# Editing a minibinder against an ArsR/SmtB transcription factor

The target is a metalloregulator ArsR/SmtB family transcription factor from an Actinomycetes bacterium.

Target sequence: MVAESSTVHRLAVMLKALAEETRLQMVLLLAEWGELCVCDLEHALDITQSKASRHLRYLLNSGIVNDSRRGVWMHYRLAEDLDPCVAQIIACLRGAVPVEELAKARERLSAWLATEGKDVPGCRSCGADEEG

Starting binder: SNKFFKIFKKGDAKVQIFLIAFIFHLKTGSEKIFEKLIEAGANNESESEKLKSAIEILKEVAENTDDESQKEIAEELIEIVEELLKEVEKKSS

The predicted pose of the binder on its target:
Amino acid sequence: MVAESSTVHRLAVMLKALAEETRLQMVLLLAEWGELCVCDLEHALDITQSKASRHLRYLLNSGIVNDSRRGVWMHYRLAEDLDPCVAQIIACLRGAVPVEELAKARERLSAWLATEGKDVPGCRSCGADEEG
Amino acid sequence: SNKFFKIFKKGDAKVQIFLIAFIFHLKTGSEKIFEKLIEAGANNESESEKLKSAIEILKEVAENTDDESQKEIAEELIEIVEELLKEVEKKSS
């Protein structure tokens, strides 16, 4: 029907999906690291797999992230076709999120990725560097 | 100064108001006010008219809400948007 009202609705859906603390942190980590699996986000945010999967599904359904299969694990990344306004908003938010909370998540993720691949098969953001 | 204010200065009024809508929704969960702010940012008005519309929406919230947390957030955001409006009007003078 009317493309303009559909476009505003889609934008609202995407921004609502970002407007939750856990999902915001997920999106910011994906923006920084590029591609992560559910295990990476579980460890970074210190949350359950169930909670991580629920939030990732929400982000997937909103169009903010895309998934791809790597073996038995799903990997996630920001959608490459994001509305330019949404992409700019994500970029702005990377500087606005309270440093302490995101800093802890970054620290946990960095530590996890440094040891990942030895203990959790197929749950790696970069598999190429891990020979095992 | 406010970390959010520096971030707001990087975008045009559309992006600025979308960030305002995002922050308001994040802190309050209000879908009705969120949609009003998105519409204000998405219209075809001038930069200053968009910012004025966002201020009016936020003032209505601050004046009419029973939720002290919503009122405080709206008032904080009004201050940010008023500063942004001053920047836009300064450049057009």

All structures and binding outcomes here are computed, not measured.

## 1. F18W+L19E+L26I

Q: What does F18W+L19E+L26I, in binder helix 2, do to the starting design, our first baseline?

A: It is predicted to impair binding. In the baseline, Phe18 contacts target Leu11, Leu15, Cys85 and Ile89, Leu19 meets target Ile89 and Cys92, and Leu26 meets target Ala19 and Glu20. The mutant cannot be placed reliably. Extra bulk or a charge on this largely nonpolar surface could be responsible.

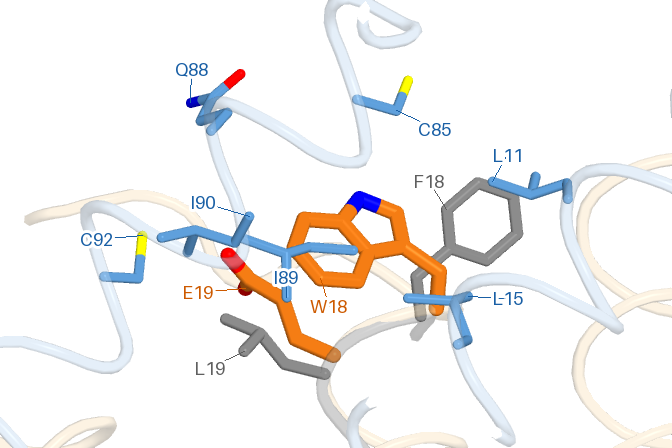
F18W and L19E overlaid on the baseline pose near target Leu11, Leu15 and Ile89, with old side chains gray, new ones orange and target residues blue. These views use one predicted model apiece and draw its polar contacts as dashes; the text counts only contacts that most of the models share.

## 2. F34M

Q: How does F34M, in helix 3, fare?

A: The mutant is predicted to bind better and becomes the baseline. Phe34 lies against target Ala12, Leu15 and Lys16. Met34 keeps the last two, while binder Phe4 loses target Ala96. Flexible methionine may fit this helix surface more comfortably, though the contacts alone do not explain the gain.

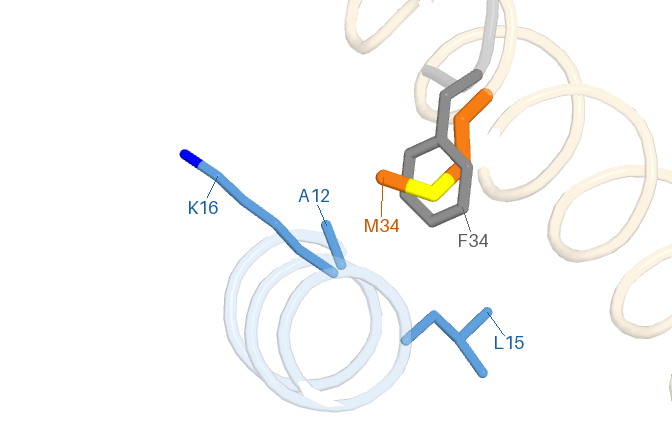
F34M beside target Ala12, Leu15 and Lys16.

## 3. F22R+E39D

Q: What follows from F22R+E39D, in helices 2 and 3?

A: Binding is predicted to be far worse. Phe22 had occupied a hydrophobic patch of target Leu18, Ala19, Leu24 and Leu93, and Glu39 had touched target Val8. No trustworthy pose emerges. Burying arginine's charge is a plausible cause, but the shorter Asp39 may contribute.

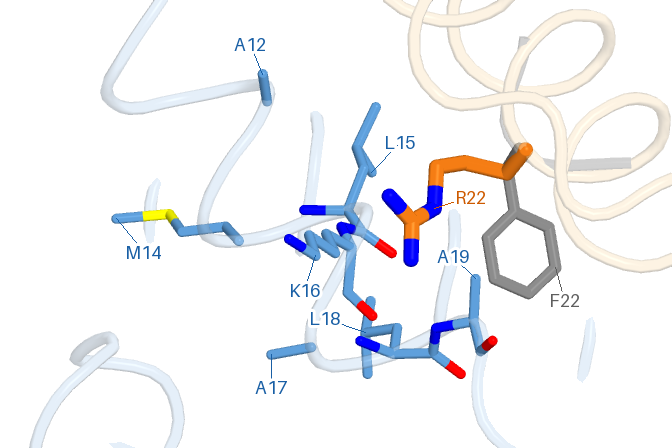
F22R overlaid on the baseline pose near target Leu15, Leu18 and Ala19.

## 4. K14F

Q: What is the effect of K14F, in helix 2?

A: This edit is predicted to impair binding. Lys14 rests against target Cys85, whereas the mutant's placement is uncertain. The site may prefer a flexible, charged chain to a rigid ring.

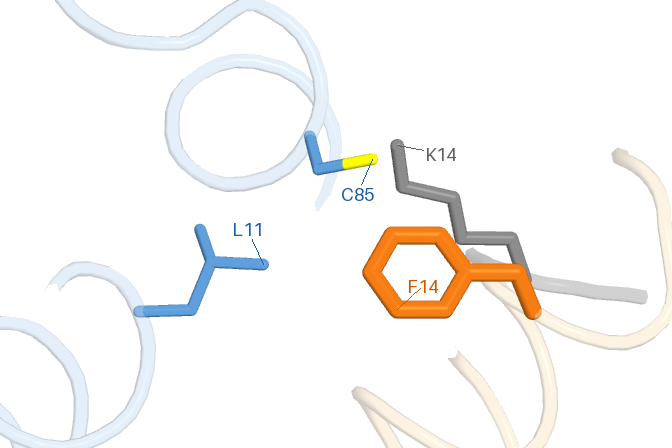
K14F near target Leu11 and Cys85.

## 5. I7E+L26M

Q: How does I7E+L26M, in helices 1 and 2, compare?

A: The pair is predicted to improve binding and is carried forward. Position 7 shifts from target Ala96 to Gly95, and Met26 keeps leucine's contact with target Ala19. Binder Phe22 trades target Leu24 for Leu15, His25 trades target Ala19 for Lys16, and Met34 regains target Ala12. The interface seems to resettle, and neither edit can be credited separately.

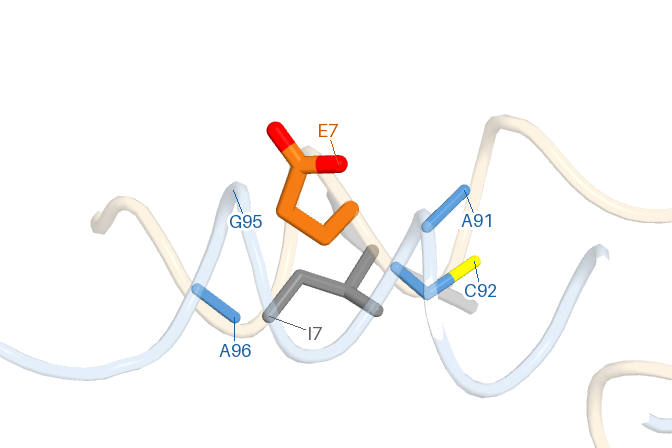
I7E near target Cys92, Gly95 and Ala96.

## 6. K3R+H25E

Q: What happens with K3R+H25E, also in helices 1 and 2?

A: Predicted binding improves, making this the baseline. Lys3 only grazes target Gly95, while the longer Arg3 lies against both Gly95 and Ala96. Position 25 moves from target Lys16 to Ala19. Binder Met26 adds target Glu20, and Phe22 loses target Leu15. Arginine's reach may help, but it is not tested alone.

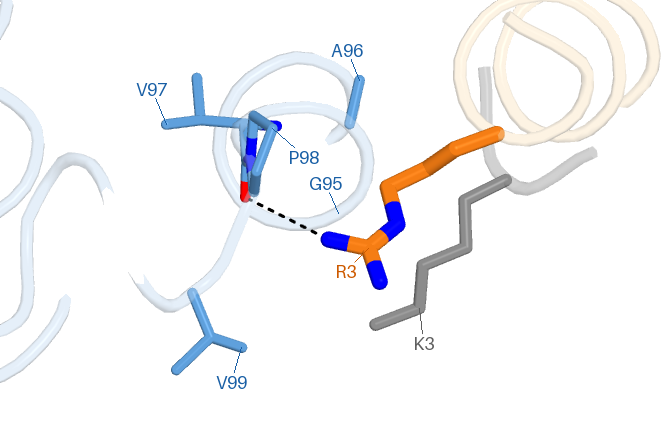
K3R beside target Gly95, Ala96 and Val97.

## 7. F22L

Q: Does F22L, in helix 2, make a difference?

A: Predicted binding is about the same, so the baseline stays. Like phenylalanine, Leu22 contacts target Leu18, Ala19 and Leu93. Binder Phe18 gains target Leu15, Met26 swaps target Glu20 for Leu24, and Met34 loses target Ala12. This hydrophobic patch apparently does not require a ring.

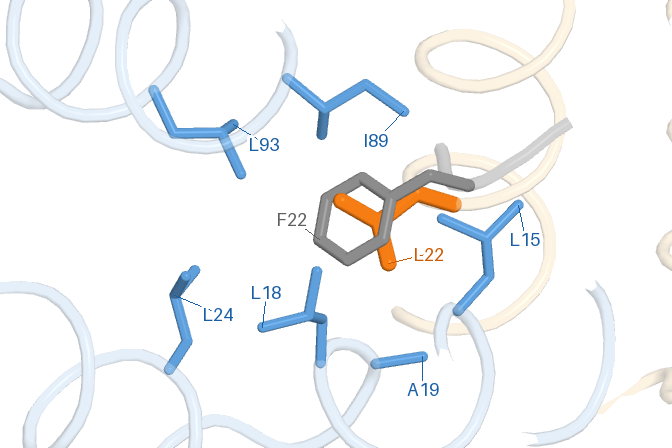
F22L among target Leu18, Ala19 and Leu93.

## 8. E7R+K10H

Q: What does E7R+K10H, in helix 1, do?

A: It leaves predicted binding essentially unchanged and is not kept. Glu7 touches target Cys92, Gly95 and Ala96. Arg7 keeps only Gly95 but hydrogen-bonds to its backbone. His10 gives up lysine's faint contact with target Gln88. Binder Phe4 gains target Leu93 and Phe18 loses target Ile89, so gains and losses may cancel.

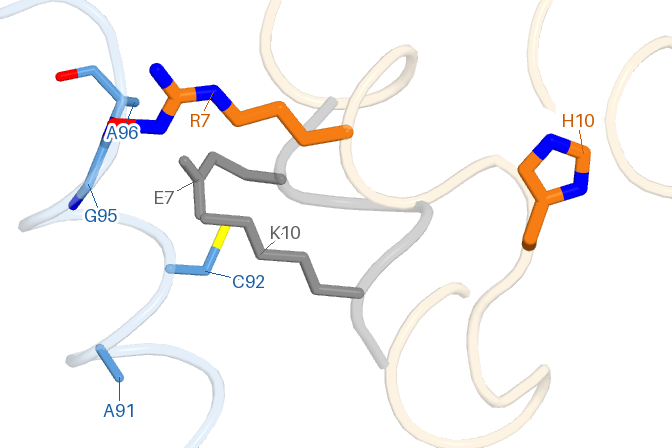
E7R and K10H, with target Cys92, Gly95 and Ala96.

## 9. F18L

Q: How does F18L, in helix 2, turn out?

A: It is predicted to improve binding and joins the baseline. Leu18 retains the ring's contacts with target Leu11, Cys85 and Ile89 and adds Leu15. A smaller, branched side chain probably nests better between these two target helices.

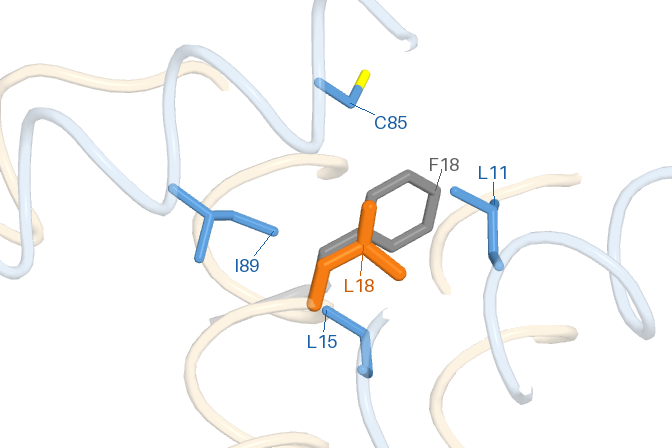
F18L among target Leu11, Leu15, Cys85 and Ile89.

## 10. E39I

Q: What comes of E39I, in helix 3?

A: The mutant is predicted to bind about as well as the baseline, which stands. Glu39 and Ile39 both touch only target Val8, so making this contact more hydrophobic seems to offer little.

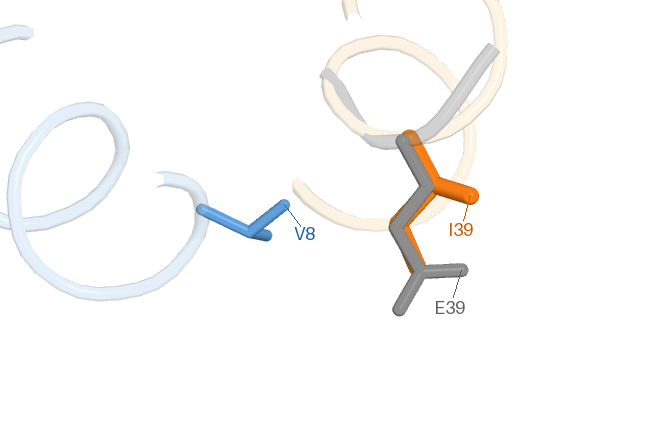
E39I beside target Val8.

## 11. E63A

Q: How about E63A, in helix 4?

A: No appreciable change in binding is predicted, and the edit is dropped. Neither side chain holds a lasting contact with the target, which probably explains the indifference.

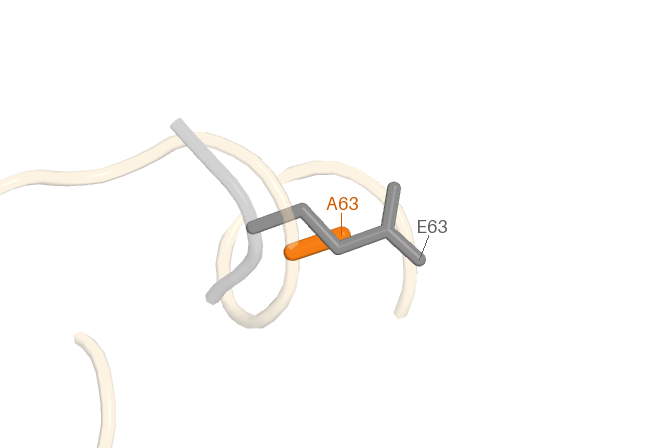
E63A, with no target residue close enough to draw.

## 12. L18F+F22Y+E25G

Q: Where does L18F+F22Y+E25G, all in helix 2, leave binding?

A: The mutant is predicted to bind much worse and is discarded. Phe18 keeps leucine's partners. Tyr22 hydrogen-bonds to the backbone of target Leu18 but loses Leu24, and Gly25 loses target Ala19. Binder Glu7 leaves target Gly95 and Ala96, Met34 trades target Ala12 for Lys16, and Glu35 forms a salt bridge with that lysine.

The new polar bonds do not rescue the prediction. Reversing the favorable F18L probably costs something, and glycine may destabilize the helix.

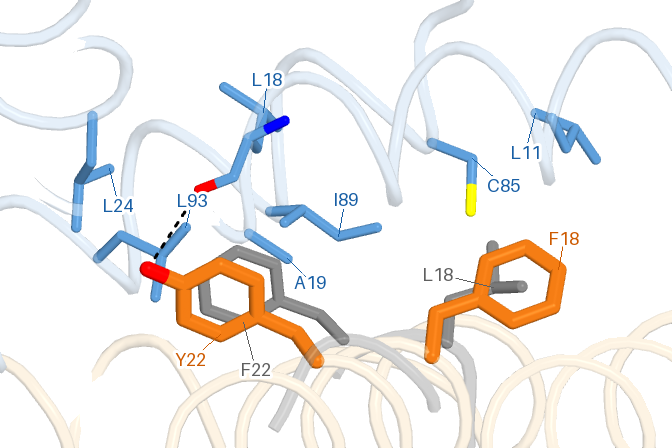
F22Y and L18F near target Leu11, Leu18, Ala19 and Ile89.

## 13. K10Q+F22W+E39K

Q: What results from K10Q+F22W+E39K, spread over three helices?

A: Binding is predicted to stay roughly level, so the baseline holds. Trp22 keeps phenylalanine's partners, adds target Leu15 and hydrogen-bonds to the backbone of target Leu18. Gln10 loses a marginal touch on target Gln88, Lys39 still meets target Val8, and binder Glu7 loses target Cys92 and Ala96. Position 22 seems to have room for a large ring, without a net benefit here.

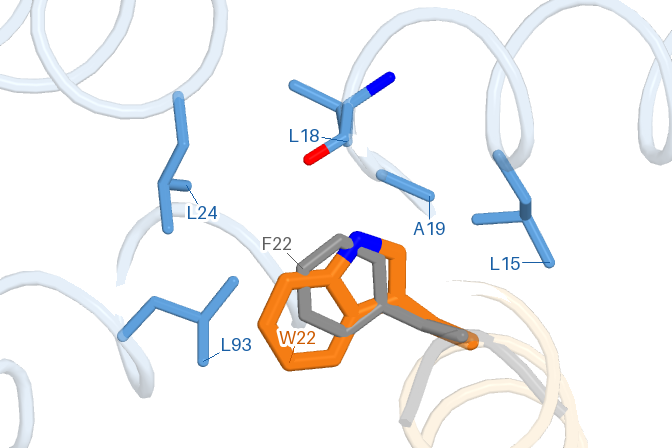
F22W among target Leu15, Leu18, Ala19, Leu24 and Leu93.

## 14. E7R+L18Y

Q: How does E7R+L18Y, in helices 1 and 2, perform?

A: It is predicted to impair binding severely and is set aside. Arg7 merely brushes target Ala91 and Gly95, where Glu7 had contacted Cys92, Gly95 and Ala96. Tyr18 keeps target Leu11 and Cys85 but loses Leu15 and Ile89. Since E7R was tolerated in mutant 8, the likelier cause is tyrosine's bulk and hydroxyl in a site that suits leucine.

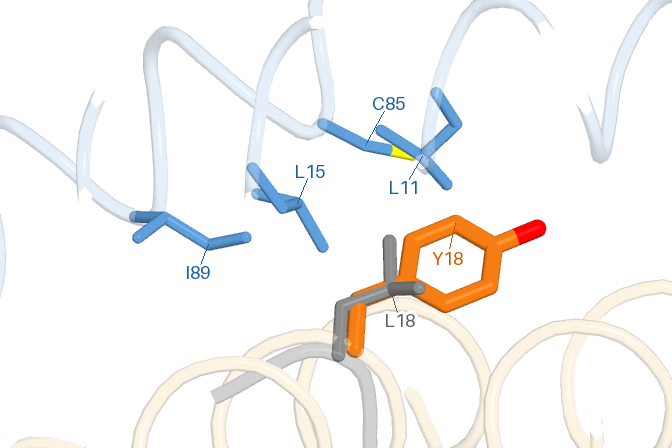
L18Y near target Leu11, Leu15, Cys85 and Ile89.

## 15. F8L+G11F+F22L

Q: What does F8L+G11F+F22L, in helix 1, the following loop and helix 2, bring?

A: This mutant is predicted to bind better and becomes the baseline. Gly11 hardly reaches target Gln88, whereas Phe11 covers Gln88 and Cys92. Leu8 grazes target Cys92, where Phe8 had no steady contact. Leu22 keeps target Leu18 and Ala19 but loses Leu24 and Leu93. Binder Met26 trades target Glu20 for Leu24, and Glu7 loses target Cys92.

F22L alone was neutral earlier, so the new hydrophobic cover around Cys92 may explain the gain, though neither F8L nor G11F is isolated.

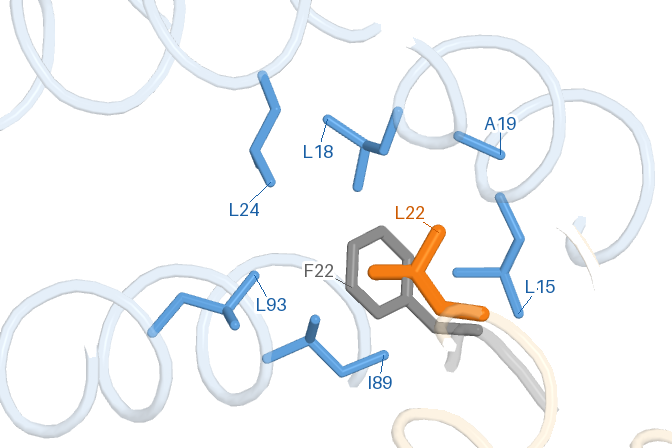
F22L near target Leu18, Ala19, Leu24 and Leu93.

## 16. F11L+K14R

Q: What changes with F11L+K14R, in that loop and helix 2?

A: Predicted binding hardly moves, and the baseline is retained. Leu11 keeps target Cys92 but loses Gln88, and Arg14 meets target Cys85 as lysine does. Preserving hydrophobic character at 11 and a long, charged chain at 14 appears sufficient.

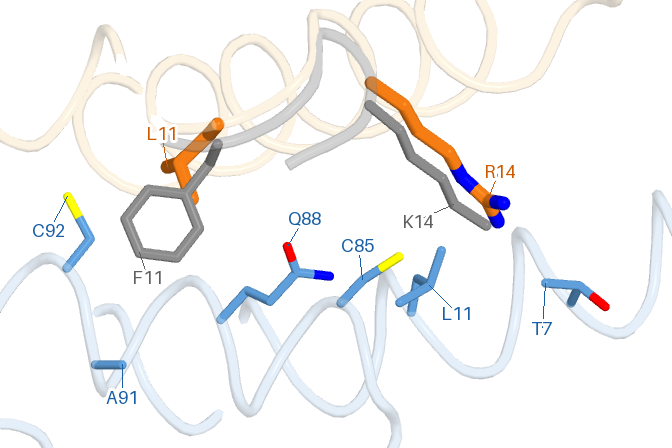
F11L and K14R near target Cys85, Gln88 and Cys92.

## What this target wants

The best design is mutant 15, carrying K3R+I7E+F8L+G11F+F18L+F22L+H25E+L26M+F34M. It is predicted to bind far better than the start, with a confidently modelled interface.

Final binder: SNRFFKELKKFDAKVQILLIALIFEMKTGSEKIMEKLIEAGANNESESEKLKSAIEILKEVAENTDDESQKEIAEELIEIVEELLKEVEKKSS

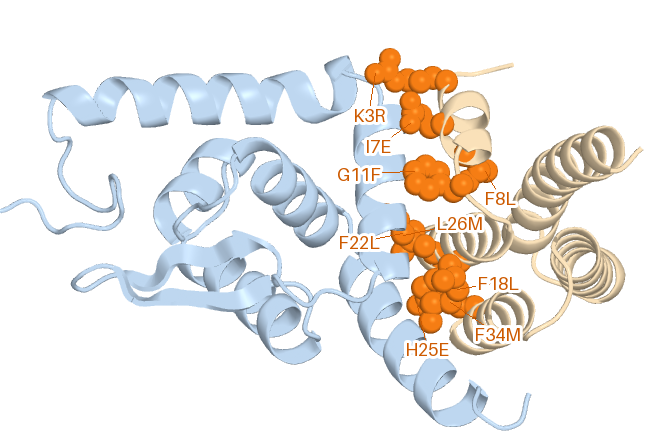
The final complex, with the target pale blue, the binder pale orange and side chains that differ from the start as orange spheres.

The predictions favor a hydrophobic center on binder helix 2. Leucine is preferred at 18, against target Leu11, Leu15, Cys85 and Ile89, while Leu19 covers target Ile89, Cys92 and Leu93. Position 22 accepts leucine, phenylalanine or tryptophan against target Leu18 and Ala19, with Met26 alongside.

On helix 3, methionine is favored over phenylalanine at 34. It shares target Ala12 and Leu15 with binder Ile38, while Glu31 forms a salt bridge with target Lys16. On the other flank, the best predictions have phenylalanine or leucine at 11 over target Cys92, lysine or arginine at 14, and Arg3 and Glu7 near target Gly95 and Ala96. Positions 10, 39 and 63 offer no evident gain.

The predictions argue against phenylalanine at 14 and aromatic rings at 18. With less certainty, since these edits came in combinations, they also discourage charge at 19 or 22, tyrosine at 22 and glycine at 25.